# Substitutions in a nanobody designed against RimM

The target is the bacterial ribosome maturation factor RimM: MADKSGQRLVVLGRISGLHGVQGWVKIFSHTDPREGIVKYTPWLIRRDGKWEGIKVVSGRRHGKTVVAKIEGVNDRNQAAELLECDIAVERSQLPPSSQDDYYWTDLENLSVQTVDGELLGRIDYLFETGSNDVMVVQGERQRLIPFIEPDVVKQVDLENGLMVVDWDPEF

The starting nanobody, numbered sequentially along its chain, is: QVQLVESGGGLVQAGGSLRLSCAASGITFSLDVMAWYRQDPGKQRALVARITSDGITHYDDSVKGRFTISRDNAKNTVHLQMNSLKPEDTAVYYCNAVDVENLAAYWGQGTQVTVSS

Predicted structure:
Amino acid sequence: MADKSGQRLVVLGRISGLHGVQGWVKIFSHTDPREGIVKYTPWLIRRDGKWEGIKVVSGRRHGKTVVAKIEGVNDRNQAAELLECDIAVERSQLPPSSQDDYYWTDLENLSVQTVDGELLGRIDYLFETGSNDVMVVQGERQRLIPFIEPDVVKQVDLENGLMVVDWDPEF
Amino acid sequence: QVQLVESGGGLVQAGGSLRLSCAASGITFSLDVMAWYRQDPGKQRALVARITSDGITHYDDSVKGRFTISRDNAKNTVHLQMNSLKPEDTAVYYCNAVDVENLAAYWGQGTQVTVSS
């Protein structure tokens, strides 16, 4: 994330070139499939130190790249002003993954409590193991809690910033 | 018994560099994550950088490009190379390690870093 701390914006690609003379641009996309980046609107691009929204009117896969038409960008000179800009979206625009419903950045800083209501702390970060992801929870002390649904993690409430776990607080 | 011992802290002028080191002893296995935290006066400890045993790193945004974390798994040591230091980096720096097999976390006693303007 360029100038933001990164918790609200996710960089999905970059404007990498020009396509034609009517203001279309080429996109280097990090999404899978690559043309999926076109479905997120508005895009946020960074110009002159500021993030600004731009609206994608149309886009499609073109060979190994993606081409897109941006509202208000109608010639090569206008399109050239956007070259090498990173493309970000607000995290709220991203779908949950098919294998879990949460990005790790969505879980960071959630309050963690036991099913009996005992506060354990806040999630500092997660990391992979050979089996389950593990949450590092900072509270009175640092705890390692495996991310296992539904056996350990009973509830994730992103709106209220809360996770409920079935976990022995003495661990 | 696992012990983490930090070294390399001290006083340095703004723009300077320091290298923190931390050695873990009392273990016969690799630690899953080793990390550096720092604590500003009056605040909670905050993660500065972490590194997994297979070398995957993460940095707080305030130190990206200036700090580099590295580890030696054979010696169970972790290092933090701190370049382009700023007065805002003044804090007590703590070595940290976690062990998934035992669900355990370990802390050093901390080392003071002071960056004068």
């Amino acid at each position: 994330m360029a100038d933001k701390s990164g918790q609200r914006l996710v960089v999905l690609g970059r404007i990498s070139g020009l396509h034609g003379v009517q203001g279309w641009v080429k996109i280097f996309s990090h999404t899978d499939p690559r043309e999926g980046i076109v479905k997120y609107t508005p895009w946020l691009i960074r110009r002159d130190g500021k993030w600004e929204g731009i609206k994608v009117v149309s886009g499609r896969r073109h060979g190994k790249t993606v081409v897109a038409k941006i509202e208000g960008v109608n010639d090569r000179n206008q399109a050239a002003e956007l070259l090498e800009c990173d493309i970000a979206v607000e995290r709220s625009q991203l779908p949950p993954s098919s294998q879990d419903d949460y990005y790790w950045t969505d879980l960071e800083n959630l309050s963690v409590q036991t099913v009996d209501g005992e506060l354990l702390g806040r999630i500092d970060y997660l990391f992979e193991t050979g089996s389950n992801d593990v949450m590092v929870v900072q509270g009175e002390r640092q705890r390692l809690i495996p991310f296992i649904e539904p056996d350990v993690v009973k509830q994730v409430d992103l709106e209220n910033g809360l996770m409920v776990v079935d976990w022995d607080p003495e661990f | 018994q696992v012990q983490l011992v930090e070294s390399g802290g001290g006083l340095v002028q703004a723009g300077g560099s320091l290298r923190l080191s931390c050695a873990a002893s009392g273990i016969t296995f690799s630690l899953d994550v080793m990390a550096w935290y720092r604590q500003d006066p009056g605040k909670q400890r905050a993660l500065v950088a972490r590194i997994t045993s297979d070398g995957i790193t993460h940095y707080d945004d305030s130190v990206k490009g200036r700090f580099t974390i590295s580890r030696d798994n054979a010696k169970n040591t972790v290092h933090l190379q701190m370049n382009s230091l700023k007065p805002e980096d003044t804090a007590v720096y703590y070595c940290n390690a976690v062990d998934v097999e035992n669900l355990a976390a370990y802390w050093g006693q901390g080392t003071q870093v002071t960056v004068s303007s």

Every structure and binding outcome here is a computed prediction, with no measurement behind it.

Trial 1. D32N/D99F removes two acidic side chains from the binder. D32 in CDR1 rests against target F127, while D99 in CDR3 only grazes target L144. When the pair is introduced, the predicted complex is much weaker, and no reliable binding mode emerges. The lost charges or the bulky new ring could be responsible.

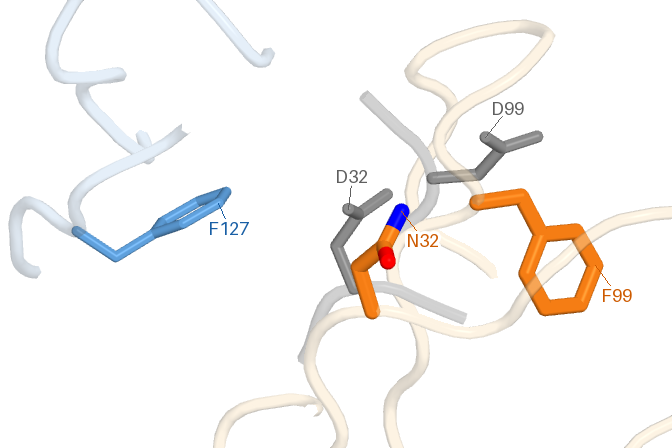
D32N/D99F near target F127, with old side chains in gray, new ones in orange and target residues in blue. Each close-up shows one of several predicted models, with close polar atoms joined by dashes; the text follows the consensus of the predictions, so the two can differ.

Trial 2. L31P/A105P places prolines in CDR1 and CDR3. L31 has no lasting target contact, and A105 lies against target Q142. If tested, the variant should come out ahead of the parent sequence, which it replaces. P31 stays clear of the target, but P105 keeps Q142 and adds target L144. In the binder's framework, Y37 gains target Q138 and Q44 gains target G139. Proline may supply extra nonpolar surface and a stiffer loop, although neither substitution is tried alone.

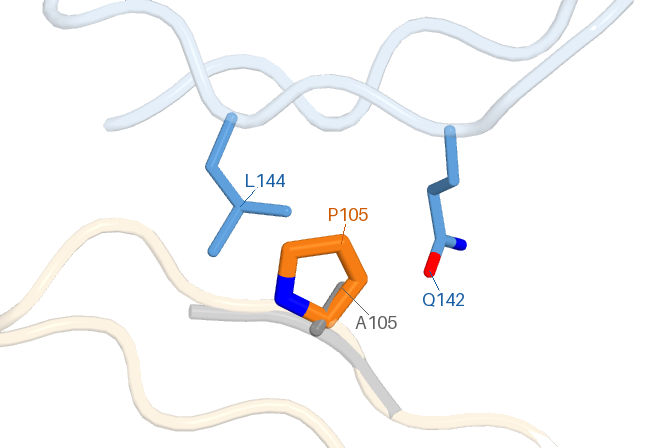
A105P beside target Q142 and L144.

Trial 3. Y59K/V100L changes a CDR2 tyrosine with no persistent target contact and a CDR3 valine that meets target F127 and V134. With these substitutions, the parent sequence is expected to be the far better binder. The variant has no dependable placement. Leucine may be too long for the valine's space, or losing the tyrosine may unsettle the nanobody itself.

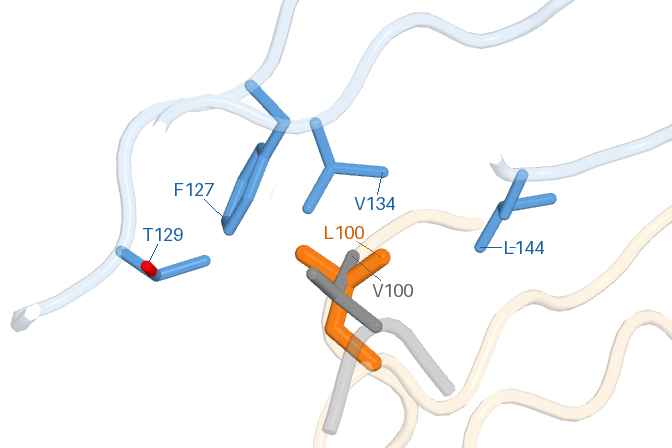
V100L among target F127, T129, V134 and L144.

Trial 4. I56L/P105E alters I56 in CDR2, which touches target F28, and P105, which lies on target Q142 and L144. The modelled complex is much weaker. The binder docks differently, with L56 against target R76 and A80, while E105 forms a salt bridge to target R14 but sits near the like charge of target E84. A carboxylate probably suits the partly nonpolar site of P105 poorly, and the new salt bridge evidently does not compensate.

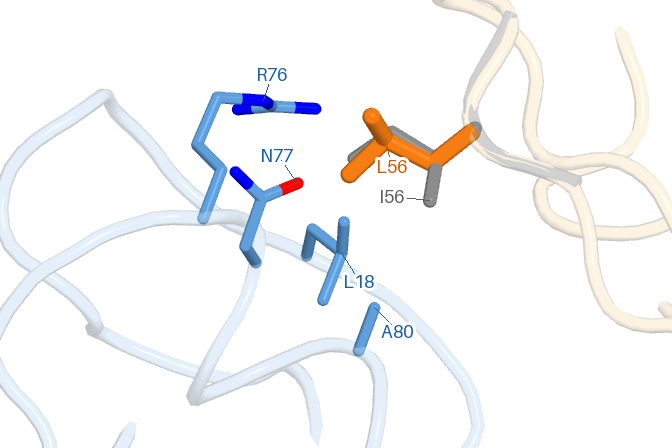
I56L with target L18, R76, N77 and A80.

Trial 5. H58K/V98P replaces a CDR2 histidine that has no regular target contact and a CDR3 valine that leans on target L144. In a binding test, this variant should lead the parent sequence, and both substitutions are carried forward. The binder shifts, with K58 forming a salt bridge to target E108 and a hydrogen bond to the backbone of target D124. P98 touches target F127 as well as L144. Binder Y37 now packs against target D124 and binder L103 against target F171, while binder V100 and L103 leave target V134 and P105 leaves L144. Lysine's reach and charge plausibly suit this acidic patch, though the proline may share the credit.

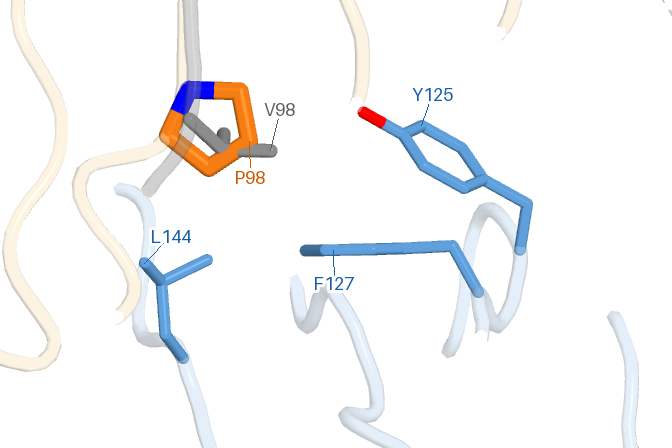
V98P beside target Y125, F127 and L144.

Trial 6. D32S/L103K shortens the CDR1 residue on target F127 and puts a charge in place of the CDR3 leucine nestled among target L144, W167 and F171. The parent sequence is predicted to remain the better binder. S32 only brushes F127, and K103 turns toward target R14 and forms a salt bridge with target D86. The ion pair seems insufficient to repay the packing lost at the two positions.

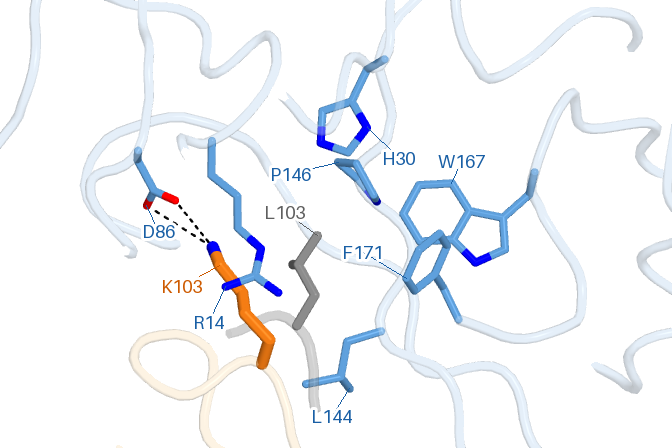
L103K with target R14, D86, L144, W167 and F171.

Trial 7. V33R/P98I enlarges V33 in CDR1, which sits on target Y125 and F127, and P98, which contacts target F127 and L144. Once both are introduced, the computed complex is far weaker and its geometry uncertain. Arginine is probably too long and polar for the spot against the aromatic rings, and isoleucine also lifts proline's restraint on CDR3.

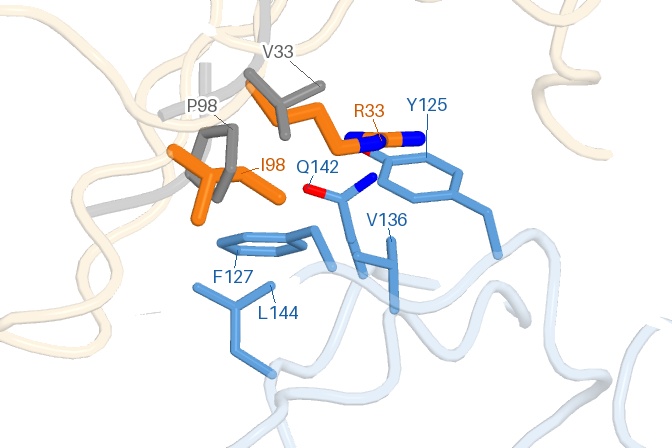
V33R/P98I near target Y125, F127 and L144.

Trial 8. V33L/L103S changes the valine on target Y125 and F127 and the leucine against target L144, W167 and F171. If tested, the variant should fall far behind the parent sequence. No convincing complex is found. Serine offers little to a hydrophobic cluster, and leucine at 33, though nonpolar, may crowd the rings.

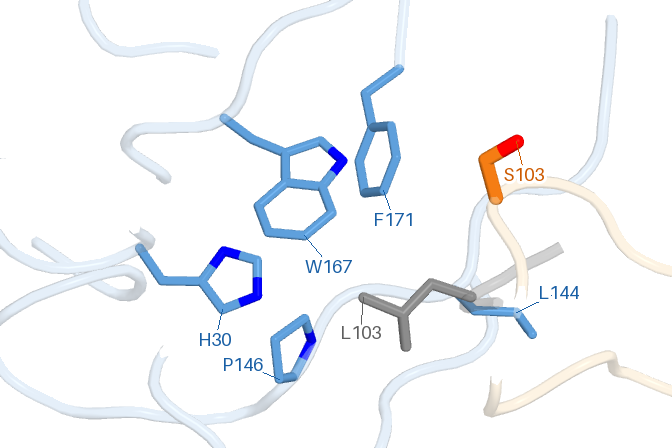
L103S with target L144, P146, W167 and F171.

Trial 9. D99R/L103P reverses the charge of a CDR3 residue at the fringe of target L144 and replaces the leucine that reaches target L144, W167 and F171. The parent sequence is expected to outperform this variant by a wide margin. No settled binding mode appears. Proline lacks leucine's reach and may bend the loop, while the effect of the arginine cannot be separated.

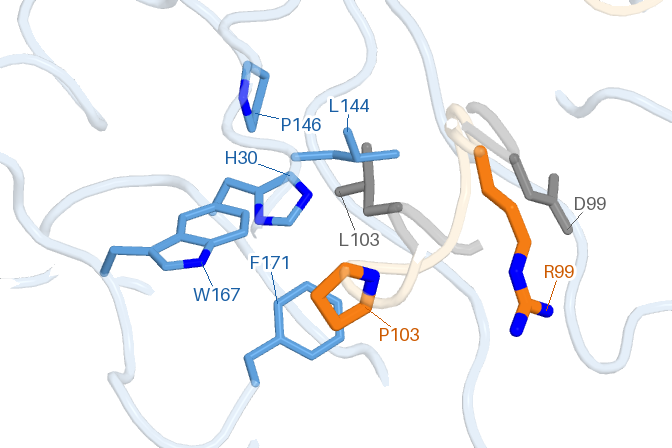
D99R/L103P near target L144, W167 and F171.

Trial 10. K58N/L103V shortens the lysine bonded to target E108 and D124 and the leucine in the target's L144, W167 and F171 cluster. The predicted complex is much weaker, with no trustworthy orientation. Asparagine cannot form the salt bridge, and valine may be too short for the cluster, so separate anchors are probably loosened together.

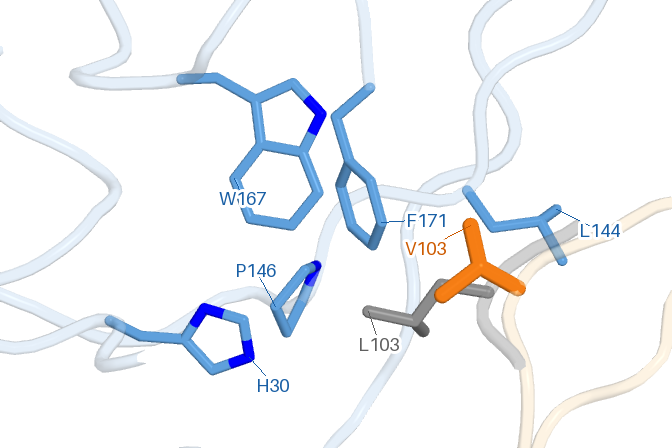
L103V with target L144, P146, W167 and F171.

Trial 11. S53I/I56S exchanges polar and nonpolar character at two CDR2 positions, neither in sustained contact with the target in the parent sequence. Put to the test, the variant should come out ahead, and it becomes the parent sequence. The new residues also make no lasting contact. Elsewhere, binder K58 adds packing against target E108, and P105 regains target L144 as P98 loses it. These small rearrangements do not clearly explain the gain, which may arise indirectly through the shape of CDR2.

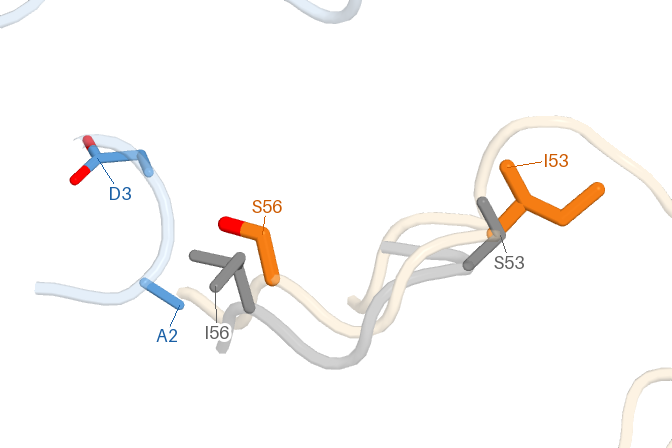
S53I/I56S with target A2 and D3.

Trial 12. R50L/L103Q replaces the CDR2 arginine lying on target Y125 and the leucine held by target L144, W167 and F171. With this pair, the parent sequence is predicted to be much the stronger binder. The variant cannot be placed with confidence. Glutamine brings a polar amide to a hydrophobic site, and leucine at 50 may cover the tyrosine ring less well than the long, flat-tipped arginine.

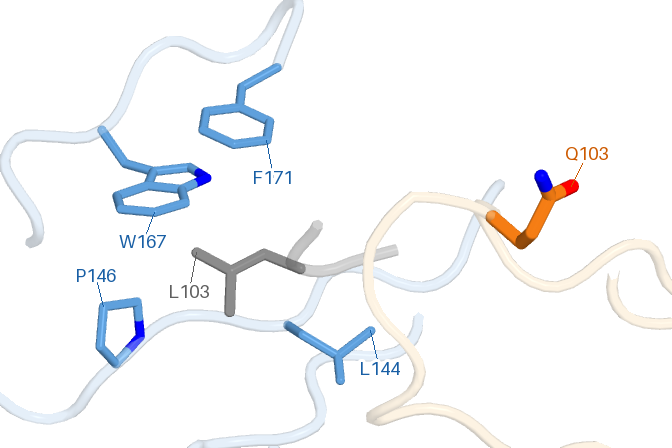
L103Q with target L144, P146, W167 and F171.

Trial 13. N96F/L103P alters two CDR3 residues: N96, which hydrogen-bonds to target Q142, and L103, which packs with target L144, W167 and F171. The modelled complex is far weaker and has no well-defined arrangement. Phenylalanine cannot keep the hydrogen bond and needs more room, which probably compounds the loss of the leucine.

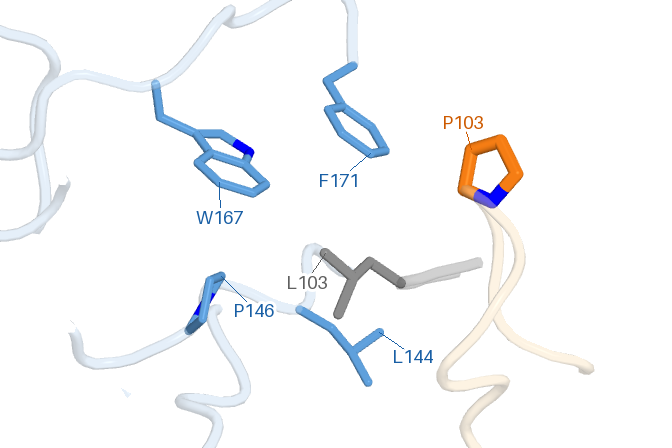
L103P with target L144, P146, W167 and F171.

Trial 14. R50P/A104I changes the arginine on target Y125 and a CDR3 alanine that scarcely reaches target L144. If tested, the variant should trail the parent sequence by a long way. It yields no reliable complex. Proline likely gives up the tyrosine contact and may distort the strand leading into CDR2, although crowding by isoleucine is also possible.

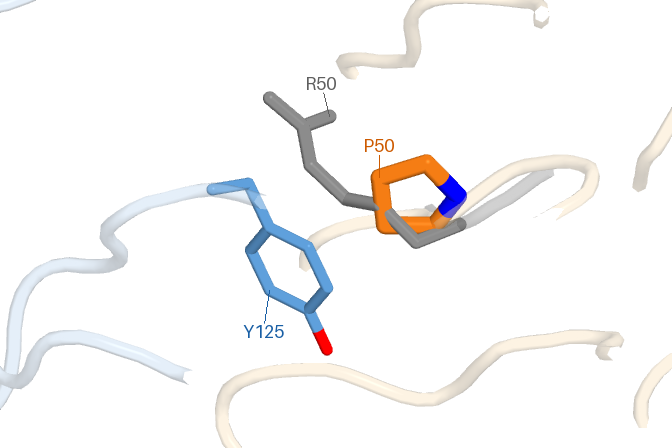
R50P beside target Y125.

Trial 15. K58H/P105A restores two starting residues. K58 engages target E108 and the backbone of target D124, and P105 lies against target Q142 and L144. The parent sequence is expected to bind far better. H58 holds no steady contact, and A105 keeps only Q142. Binder P98 recovers target L144, but L103 loses it, and binder Q44 leaves target E140. Histidine, shorter and mostly uncharged, appears unable to replace lysine, and alanine covers less surface than proline. The result supports the pair without dividing the credit.

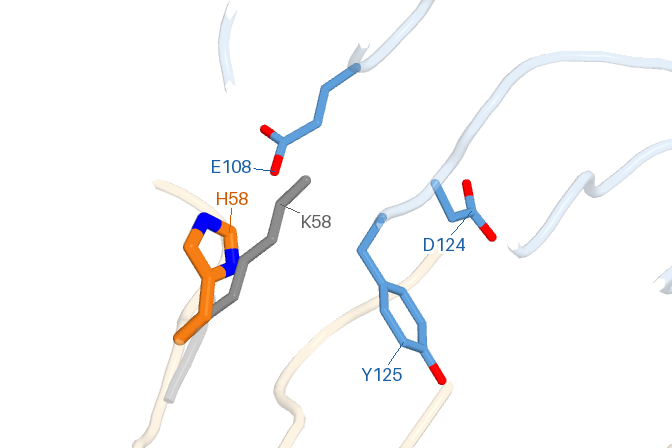
K58H with target E108, D124 and Y125.

Trial 16. N96Q/P98S lengthens the amide that hydrogen-bonds to target Q142 and replaces the proline on target F127. When both are introduced, the computed complex is much weaker, and its structure is unresolved. The extra methylene may misplace the hydrogen bond, while serine is both more flexible and more polar than proline.

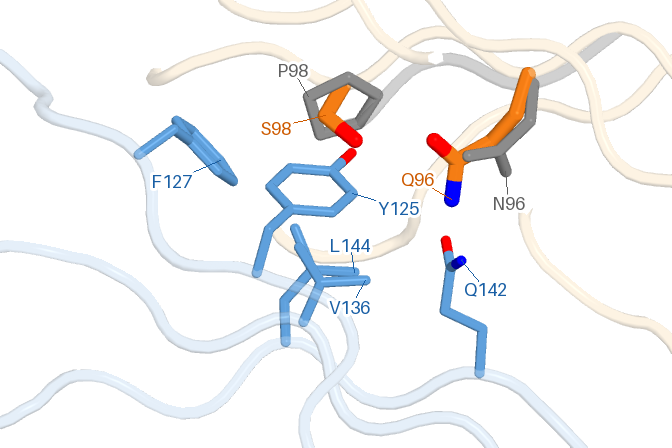
N96Q/P98S near target F127, Q142 and L144.

Trial 17. V33G/L103V trims the valine against target Y125 and F127 and the leucine against target L144, W167 and F171. If tested, the variant should finish well behind the parent sequence. No credible binding mode is obtained. Both substitutions remove nonpolar surface and probably leave gaps against the target's aromatic rings.

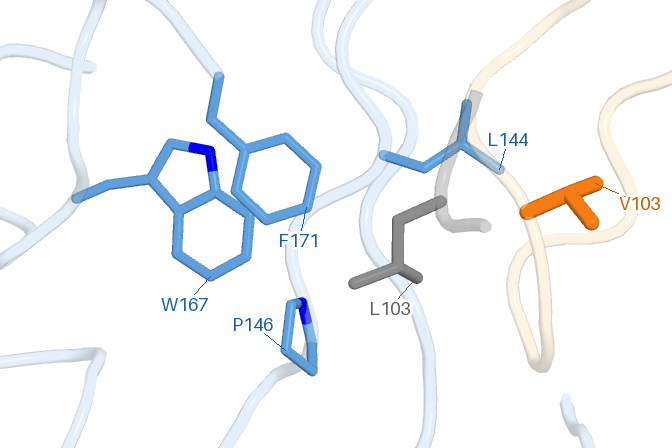
L103V beside target L144, W167 and F171.

The best design is that of trial 11, carrying L31P/S53I/I56S/H58K/V98P/A105P. It is predicted to bind far better than the starting nanobody, with a confidently modelled interface.

Its sequence is: QVQLVESGGGLVQAGGSLRLSCAASGITFSPDVMAWYRQDPGKQRALVARITIDGSTKYDDSVKGRFTISRDNAKNTVHLQMNSLKPEDTAVYYCNAPDVENLAPYWGQGTQVTVSS

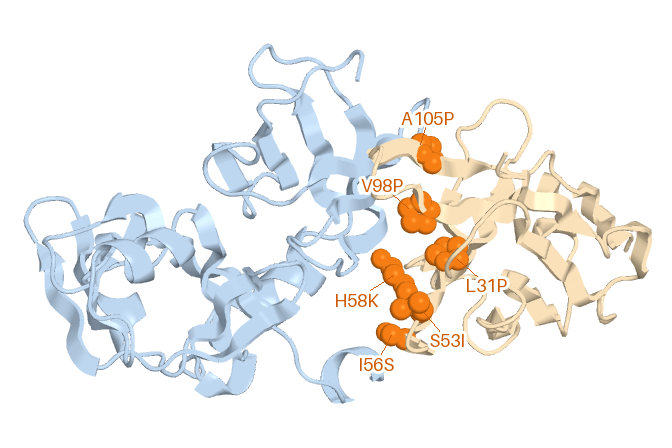
The whole final complex, with the target in pale blue, the binder in pale orange and side chains that differ from the start as orange spheres.

The predictions favor a binder that covers the exposed hydrophobic residues of RimM's strands with closely fitted side chains. Target Y125 and F127 take a compact valine at binder position 33, flanked by D32, L47, R50, P98 and V100. The cluster of target L144, W167 and F171 favors leucine at 103: every variant with a shorter, polar or charged residue there is predicted to bind worse, although each also carries a second substitution. Proline at 105 suits the neighboring surface of target Q142 and L144.

Around this core, the predictions favor a long, positive side chain at binder 58 for target E108 and the D124 backbone, and a short amide at 96 for target Q142. The binder's framework also contributes, with Y37 hydrogen-bonding to target D124 and Q142, W107 resting on Q142, and Q44 meeting target G139 and E140. The changes to avoid, judging from paired substitutions, are resizing the valines at 33 and 100, removing the prolines at 98 and 105, replacing R50, K58 or N96, and trading hydrophobic packing at 103 or 105 for a salt bridge elsewhere.